# Designing an antibody Fv against a Rikenellaceae ABM domain-containing protein

The target is an ABM domain-containing protein from Rikenellaceae: MITIVARNVIREGKQEDFLKAVQPLIEASRAECGNVFYDLYEDVADSRAFCFIERWADEEAVAAHNASPHFRAWTAAKAEFVEAGTVARYRQR

The starting Fv, with heavy (H:) and light (L:) chains each numbered sequentially: VH: EVQLQQSGAELVKAGASVKLSCPASGLDIIFHGIHWVKQRPEQGLEWIGRIKAIIDKTKFDPKFQGKATITADTSSNTAYLQLSSLTSEDTAVYYCARMASLYFDYWGQGTTLTVSS VL: DIQMTQSSSSFSVSLGDRVTITCKATEDNIELAAWYQQKPGSAPRLLISGVYRLQTGVPSRFSGSGSGKDYTLSITSLQTEDVATYYCQQSLDSPTTFGGGTKLEIK

Predicted complex (target, then binder):
């Protein structure tokens, strides 16, 4: 099991457009073979800060996700919405 | 609307090989994990393995390593299971199934393989 | 190696009975992924995903529960069409594994 935390700081004024743009990504990612969950969270203190928290069965599930058309479409659009971001990967203890 | 239309029953001699097909309609196999499951007569379900065609990767239960080969032809939208060096232990129904998330939501009707001596 | 154990391979049941089928994992913190129904001559059918989520078209007399290592499938008021073999499944990592099955038989 691999948990991914992808933090994104959204460009000022782009939050609503960002939320609409990522709905196809979320829906398609949740249907992928080996996805446990794929959820978006808003920071309670910073309205421009969001994170995806994702859980995948194994590395091959993550690799298939990274190769997917919905992830590649998001990656191509990301610069319009995202000012800064980080990705961290975890195993549950 | 989703259909996994498996090939018909096979009768094959021990020691030979067989290739079972799983043509899909209503889904594109390049984007979906296709899994294979064995069921011997009056027995339970055994997971064989799966293919993720988008990354061209397979994974198998260790007891099927060397016995089973799984491939996909994305141009014909068909997954295949090949079984080698057949014995009477290989006599079973073989299912293909689509995994969405962690669950098999669509199953083929199964292909009956009979291995004769 | 995660094993899924269904404690009973068969039950003799009567119509209208409440039936409970159990599945136990050999590892702690294993989430049981699904329950499947299989009738003779047919492929398995997904009944329940995510421990308790009924699939579309599954009668409300079916329910799932459990946590940790222990999971159950319950049928309240058994019907003739519920006579089948039931399998639990986990899908944490490869290999995906099924329980041995529990066959319901009419007395």
């Amino acid at each position: 099991m691999i948990t991914i935390v992808a933090r994104n700081v959204i460009r000022e004024g782009k939050q609503e457009d960002f939320l609409k743009a990522v709905q196809p990504l979320i829906e398609a990612s949740r249907a992928e073979c080996g996805n446990v969950f794929y959820d978006l969270y808003e920071d309670v203190a910073d309205s421009r800060a969001f994170c995806f928290i994702e859980r995948w069965a194994d590395e091959e599930a993550v690799a298939a996700h990274n190769a997917s058309p919905h992830f590649r479409a998001w990656t191509a659009a990301k610069a319009e919405f995202v000012e800064a971001g980080t990705v961290a990967r975890y195993r549950q203890r | 609307e989703v259909q996994l239309q498996q090939s018909g029953a096979e009768l094959v001699k021990a020691g030979a090989s067989v290739k079972l097909s799983c043509p899909a309609s209503g889904l594109d196999i390049i984007f979906h994990g296709i899994h294979w499951v064995k069921q011997r007569p009056e027995q339970g379900l055994e997971w064989i393995g799966r293919i993720k065609a988008i990354i061209d990767k397979t994974k198998f239960d260790p007891k099927f390593q060397g016995k089973a080969t799984i491939t996909a032809d994305t141009s014909s939208n068909t997954a295949y299971l090949q079984l080698s060096s057949l014995t009477s232990e290989d006599t079973a129904v073989y299912y293909c199934a689509r995994m969405a998330s962690l669950y098999f939501d669509y199953w083929g009707q199964g292909t009956t393989l009979t291995v004769s001596s | 190696d995660i094993q899924m154990t269904q404690s009973s391979s068969s039950f003799s049941v009567s119509l209208g009975d409440r039936v409970t089928i159990t599945c136990k994992a050999t590892e702690d913190n294993i989430e049981l992924a699904a329950w499947y129904q299989q009738k003779p001559g047919s492929a398995p059918r997904l009944l329940i995903s995510g421990v308790y989520r009924l699939q579309t078209g599954v009668p409300s007399r079916f329910s799932g529960s459990g946590s940790g290592k222990d999971y159950t499938l319950s049928i309240t008021s058994l019907q003739t069409e519920d006579v089948a073999t039931y399998y639990c499944q986990q899908s944490l990592d490869s290999p995906t594994t099924f329980g041995g099955g529990t066959k319901l038989e009419i007395k």

Every structure and binding outcome here comes from a computed prediction, not a measurement.

## The heavy-chain loops

Is H:G33H, in CDR-H1, predicted to bind better, worse or the same as the parent sequence?

Result: Much worse. The glycine only grazes the target's C33, and with histidine there the complex cannot be placed with confidence. A likely reason is that the ring needs space that glycine leaves open.

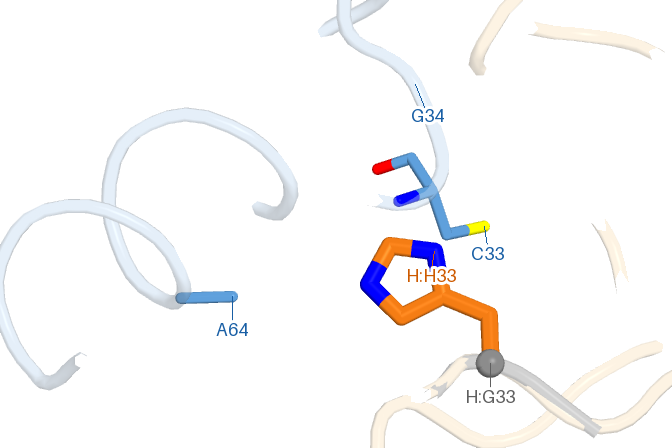
H:G33H laid onto the parent's pose near target C33, G34 and A64, with the old side chain gray, the new one orange and target residues blue. The close-ups each come from a single predicted structure, whose polar contacts are dashed; the description keeps to bonds found in a majority of the models.

Does H:S101K, in CDR-H3, strengthen the modelled hold on the target?

Result: No, it stays roughly where it was. Serine and lysine both make backbone-to-backbone hydrogen bonds with target E32 and G34, and both hydrogen-bond to N35. Lysine also rests against target R30 and bonds to the backbones of R30 and V36, while L:D93 no longer sits close to the like-charged target D58. None of this brings a gain, which suggests the shared backbone bonds matter most. The parent keeps serine.

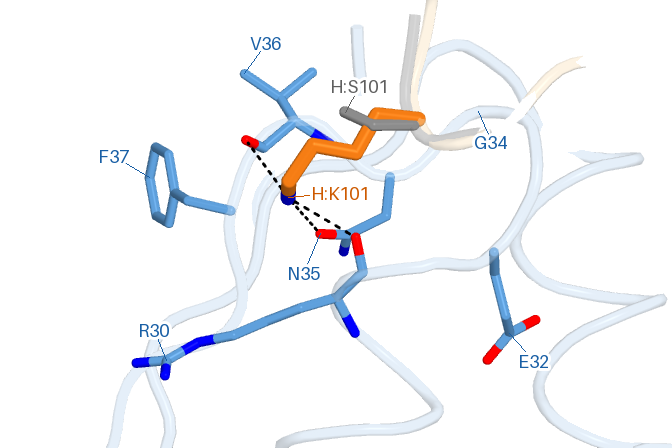
H:S101K with target R30, E32, G34, N35, V36 and F37.

Which direction does predicted binding move with H:R50N, in CDR-H2?

Result: Sharply downward. The arginine forms salt bridges with the target's D58 and E60, and the asparagine design has no reliable pose. Short and neutral, asparagine probably offers neither the reach nor the charge this acidic pair calls for.

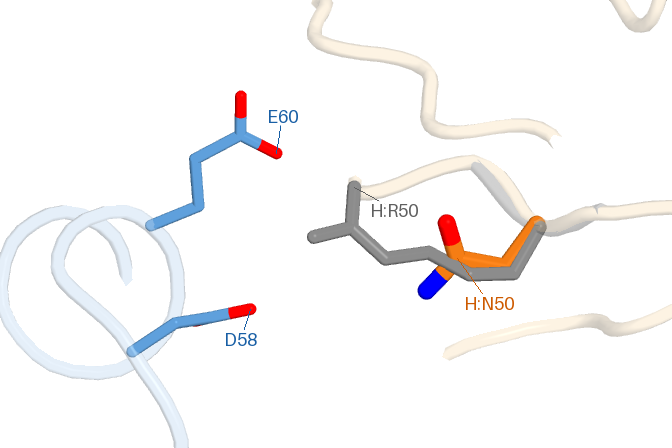
H:R50N laid onto the parent's pose beside target D58 and E60.

## CDR-L1 and CDR-H2

Is modelled complex formation favoured or disfavoured by L:I30E, in CDR-L1?

Result: Favoured. Isoleucine has no consistent partner on the target, whereas glutamate forms a salt bridge with its R55. The close approach of L:D93 to target D58 also disappears, but that happened with H:S101K to no benefit, so the new charge pair is the likelier cause. L:I30E joins the parent sequence.

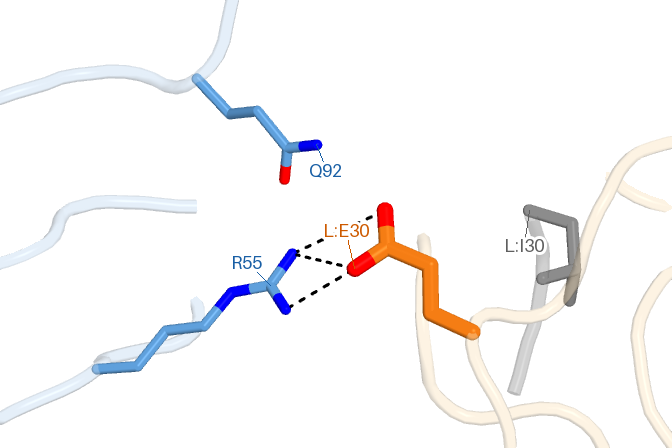
L:I30E near target R55 and Q92, with the old binder laid onto the new pose.

If the binder carried H:K57H, in CDR-H2, would its predicted binding get stronger?

Result: No, it would weaken greatly. The lysine lies against target E60, and histidine leaves the pose uncertain. Although lysine makes no salt bridge here, its flexible, positive side chain plausibly suits an acidic neighbour better than a mostly neutral ring does.

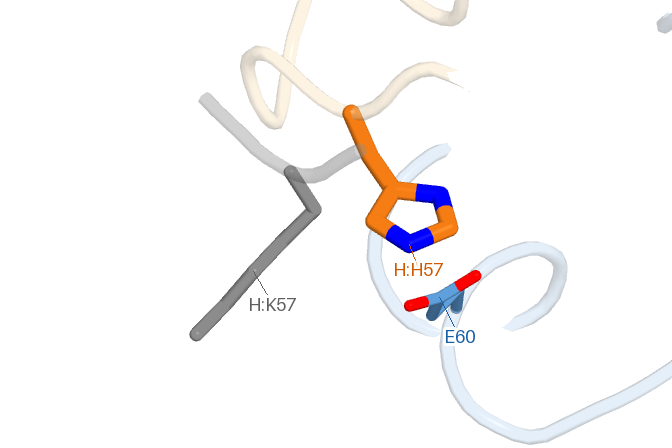
H:K57H beside target E60.

How does H:K59E, further along CDR-H2, compare with the parent sequence in predicted binding?

Result: Far worse. Lysine forms a salt bridge with target D58, and no dependable complex emerges with glutamate. Reversing the charge would put two carboxylates together, presumably turning attraction into repulsion.

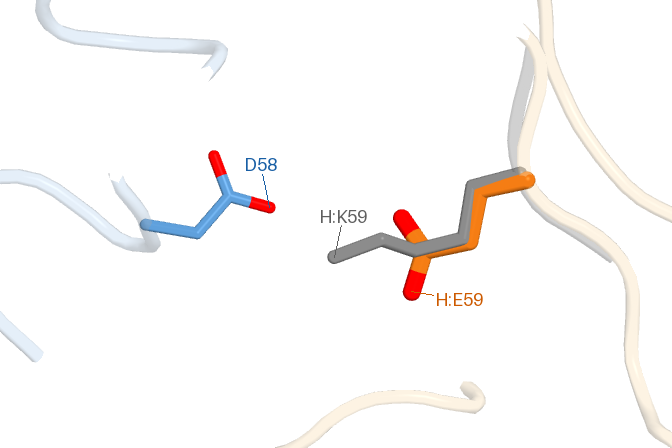
H:K59E laid onto the parent's pose beside target D58.

Does L:L32V, in CDR-L1, tighten the computed grip on the target?

Result: No, it gets weaker. Leucine sits against target V36, which the shorter valine only just reaches. Both are hydrophobic, so length seems to be what counts.

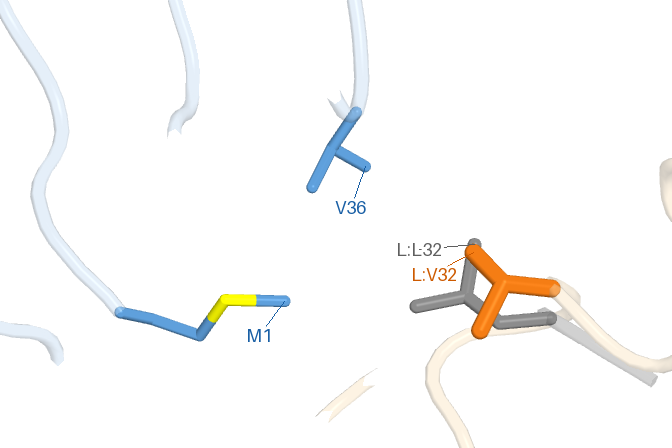
L:L32V with target M1 and V36.

Which way does H:T58S, in CDR-H2, move predicted binding?

Result: Steeply downward. Threonine merely brushes target E60, yet removing its methyl group leaves no trustworthy pose. The contacts do not explain this, though threonine may help shape the loop.

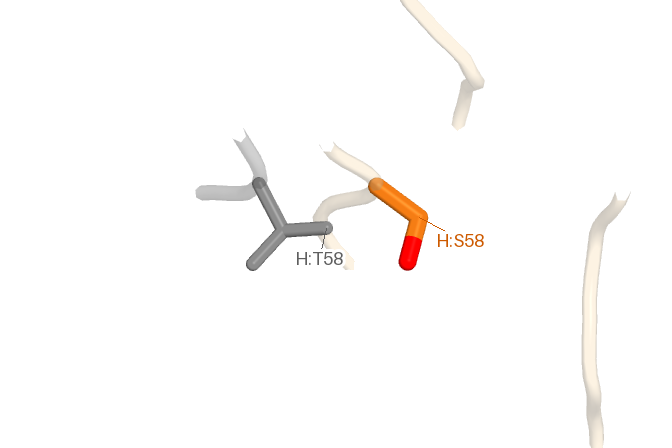
H:T58S, with no target residue close enough to be drawn.

Does H:I54T, also in CDR-H2, favour or disfavour the modelled complex?

Result: It strongly disfavours it. Isoleucine covers A64 and A67 on a target helix, and the threonine design has no well-defined pose. Alanine methyl groups offer nothing for a hydroxyl to bond with, so a smaller, more polar residue is probably a poor match.

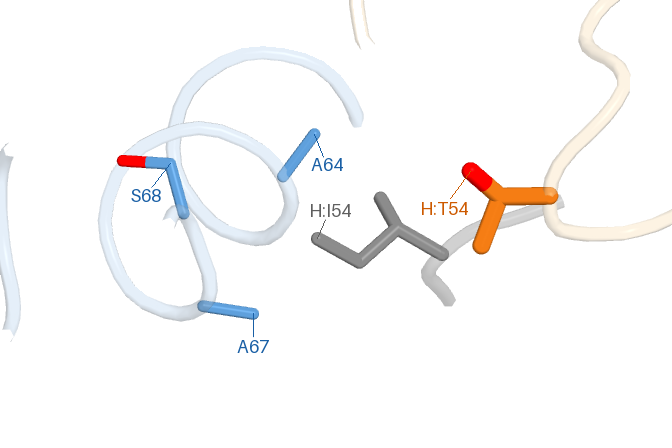
H:I54T near target A64, A67 and S68.

## CDR-H3 and the middle of CDR-H2

Would H:A100K, in CDR-H3, make predicted binding stronger?

Result: Yes, it would. Alanine makes only glancing contact with target A31 and E32, while lysine settles against A31. No salt bridge appears, so the gain may come from the long hydrocarbon stem of lysine. H:A100K is carried forward alongside L:I30E.

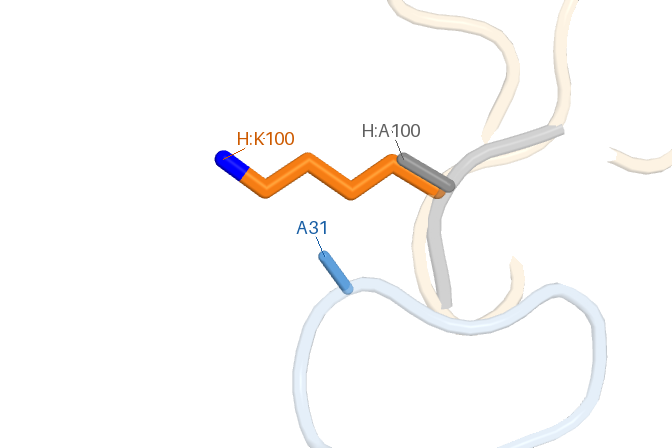
H:A100K beside target A31.

Is H:I55T, in CDR-H2, expected to bind better, worse or the same as the parent sequence?

Result: Much worse. Isoleucine lies across target E60, A63 and A64, and with threonine the placement becomes unreliable. As at H:I54, the helix surface appears to need a well-fitted nonpolar side chain.

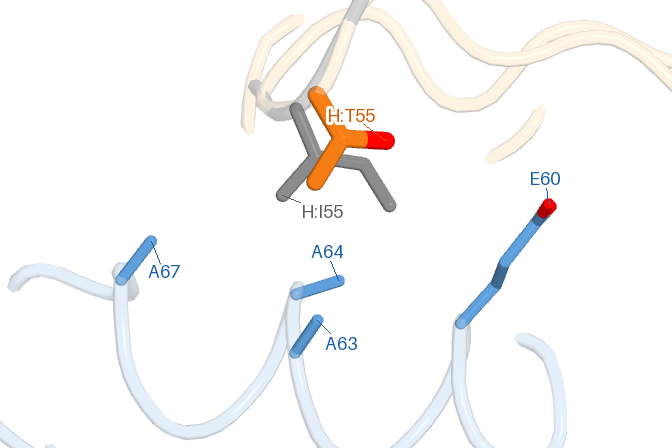
H:I55T laid onto the parent's pose near target E60, A63, A64 and A67.

Does H:K52S, in CDR-H2, strengthen modelled binding?

Result: No, it gets far weaker. Lysine leans on target C33 and hydrogen-bonds to its backbone, but serine does neither and scarcely reaches target A64. CDR-H3 contacts shift too: H:S101 loses its bonds to the backbones of target G34 and N35 and gains one to that of R30, while H:L102 gains a backbone bond with C33. A small side chain probably leaves this space underfilled.

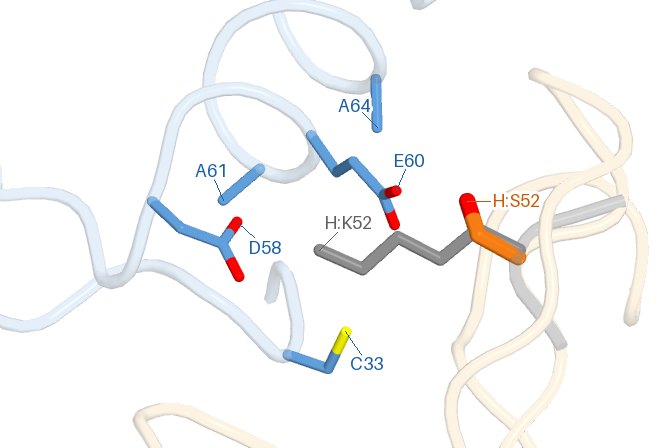
H:K52S with target C33, D58, E60, A61 and A64.

## CDR-L3 and the heavy-chain contact surface

Where does predicted binding go with L:L92V, in CDR-L3?

Result: Nowhere; it stays about flat. Leucine rests on target M1, and valine hardly meets it. The same shortening is costly at L:L32, so the M1 contact seems to matter less than the V36 contact. Leucine stays in the parent.

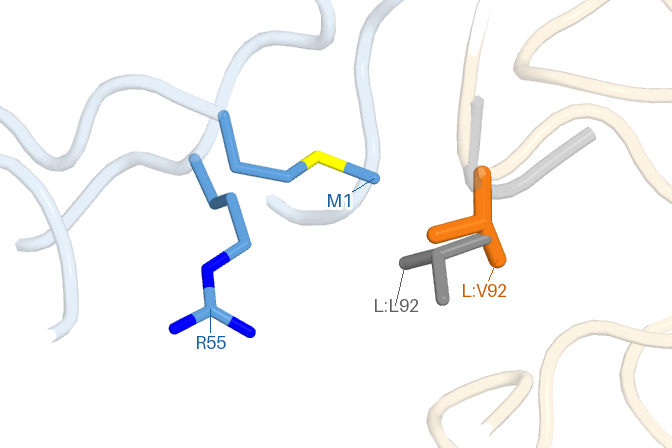
L:L92V near target M1 and R55.

Is the computed complex favoured or disfavoured by H:M99F, in CDR-H3?

Result: Heavily disfavoured. Methionine nestles against target C33, and phenylalanine yields no convincing pose. A flexible chain can probably bend into a space that a broad, rigid ring cannot enter.

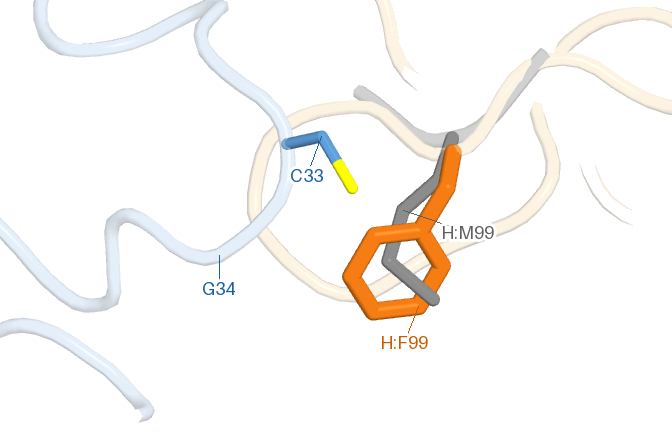
H:M99F laid onto the parent's pose near target C33 and G34.

If the binder carried H:I55Y, in CDR-H2, would its predicted binding improve?

Result: No, it would weaken severely. Isoleucine's fit against target E60, A63 and A64 gives way to an uncertain pose. Tyrosine may be too bulky where threonine is too small or polar, which points to a medium-sized aliphatic residue.

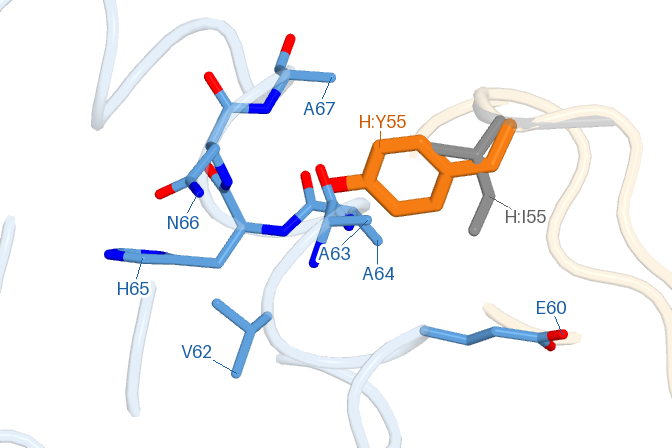
H:I55Y laid onto the parent's pose beside target E60 and V62 through A67.

Is H:K52F, in CDR-H2, predicted to be better, worse or the same as the parent sequence?

Result: Far better. Phenylalanine gives up lysine's hydrogen bond to target C33 but keeps the packing there, and extends it to E60, A61 and A64. H:R50 now also lies against target E60, while L:L92 loses its contact with target M1. Taken with the serine design, this suggests that filling the space between the target's loop and helix matters more than charge or the hydrogen bond. H:K52F enters the parent sequence.

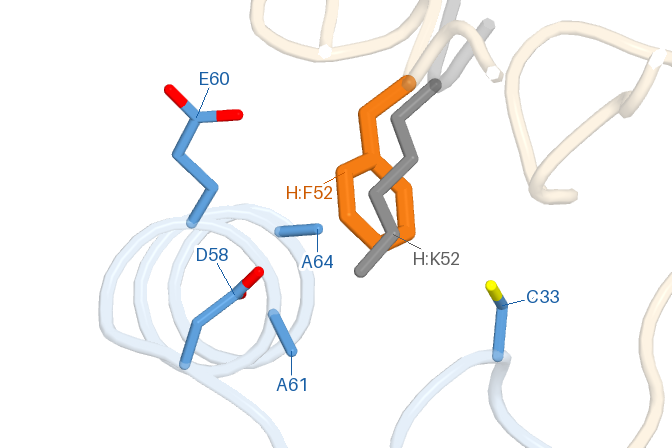
H:K52F with target C33, D58, E60, A61 and A64.

Does H:F31L, in CDR-H1, strengthen the predicted hold on the target?

Result: No, it remains about the same. Phenylalanine and leucine both sit against target P69, so this nonpolar contact does not appear to need an aromatic ring. The parent keeps phenylalanine.

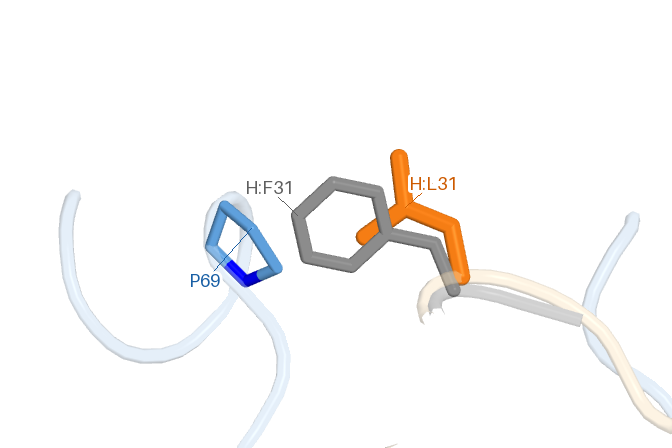
H:F31L beside target P69.

## What this target wants

The best design carries L:I30E + H:A100K + H:K52F and is predicted to bind far better than the start, with a confidently modelled interface.

Its sequence is: VH: EVQLQQSGAELVKAGASVKLSCPASGLDIIFHGIHWVKQRPEQGLEWIGRIFAIIDKTKFDPKFQGKATITADTSSNTAYLQLSSLTSEDTAVYYCARMKSLYFDYWGQGTTLTVSS VL: DIQMTQSSSSFSVSLGDRVTITCKATEDNEELAAWYQQKPGSAPRLLISGVYRLQTGVPSRFSGSGSGKDYTLSITSLQTEDVATYYCQQSLDSPTTFGGGTKLEIK

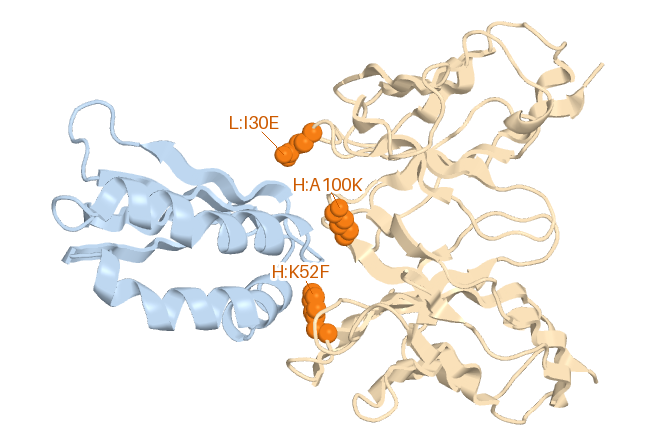
The final complex, with the target pale blue, the binder pale orange and the side chains that differ from the start as orange spheres.

The predictions favour a snug nonpolar core. H:F52 spans the target's C33 and the helix carrying E60, A61 and A64, while H:I54 and H:I55 cover the alanines along that helix. Flexible H:M99 meets C33, with glycine kept at H:33 nearby. H:K100 reaches target A31, and H:L102 and L:L32 both meet target V36.

They also favour matched charges: positive H:R50, H:K57 and H:K59 toward the target's D58 and E60, and negative L:E30 toward its R55. The backbone of H:S101 pairs with target E32 and G34, and serine or lysine serves there. Leucine at H:31 and valine at L:92 are likewise tolerated.

The changes to avoid, by these predictions, are removing or reversing the positive charges on CDR-H2, shrinking the side chains at H:52, H:54, H:55 or L:32, and introducing rings at H:33, H:55 or H:99. H:T58 is also best kept, although it has little direct contact with the target.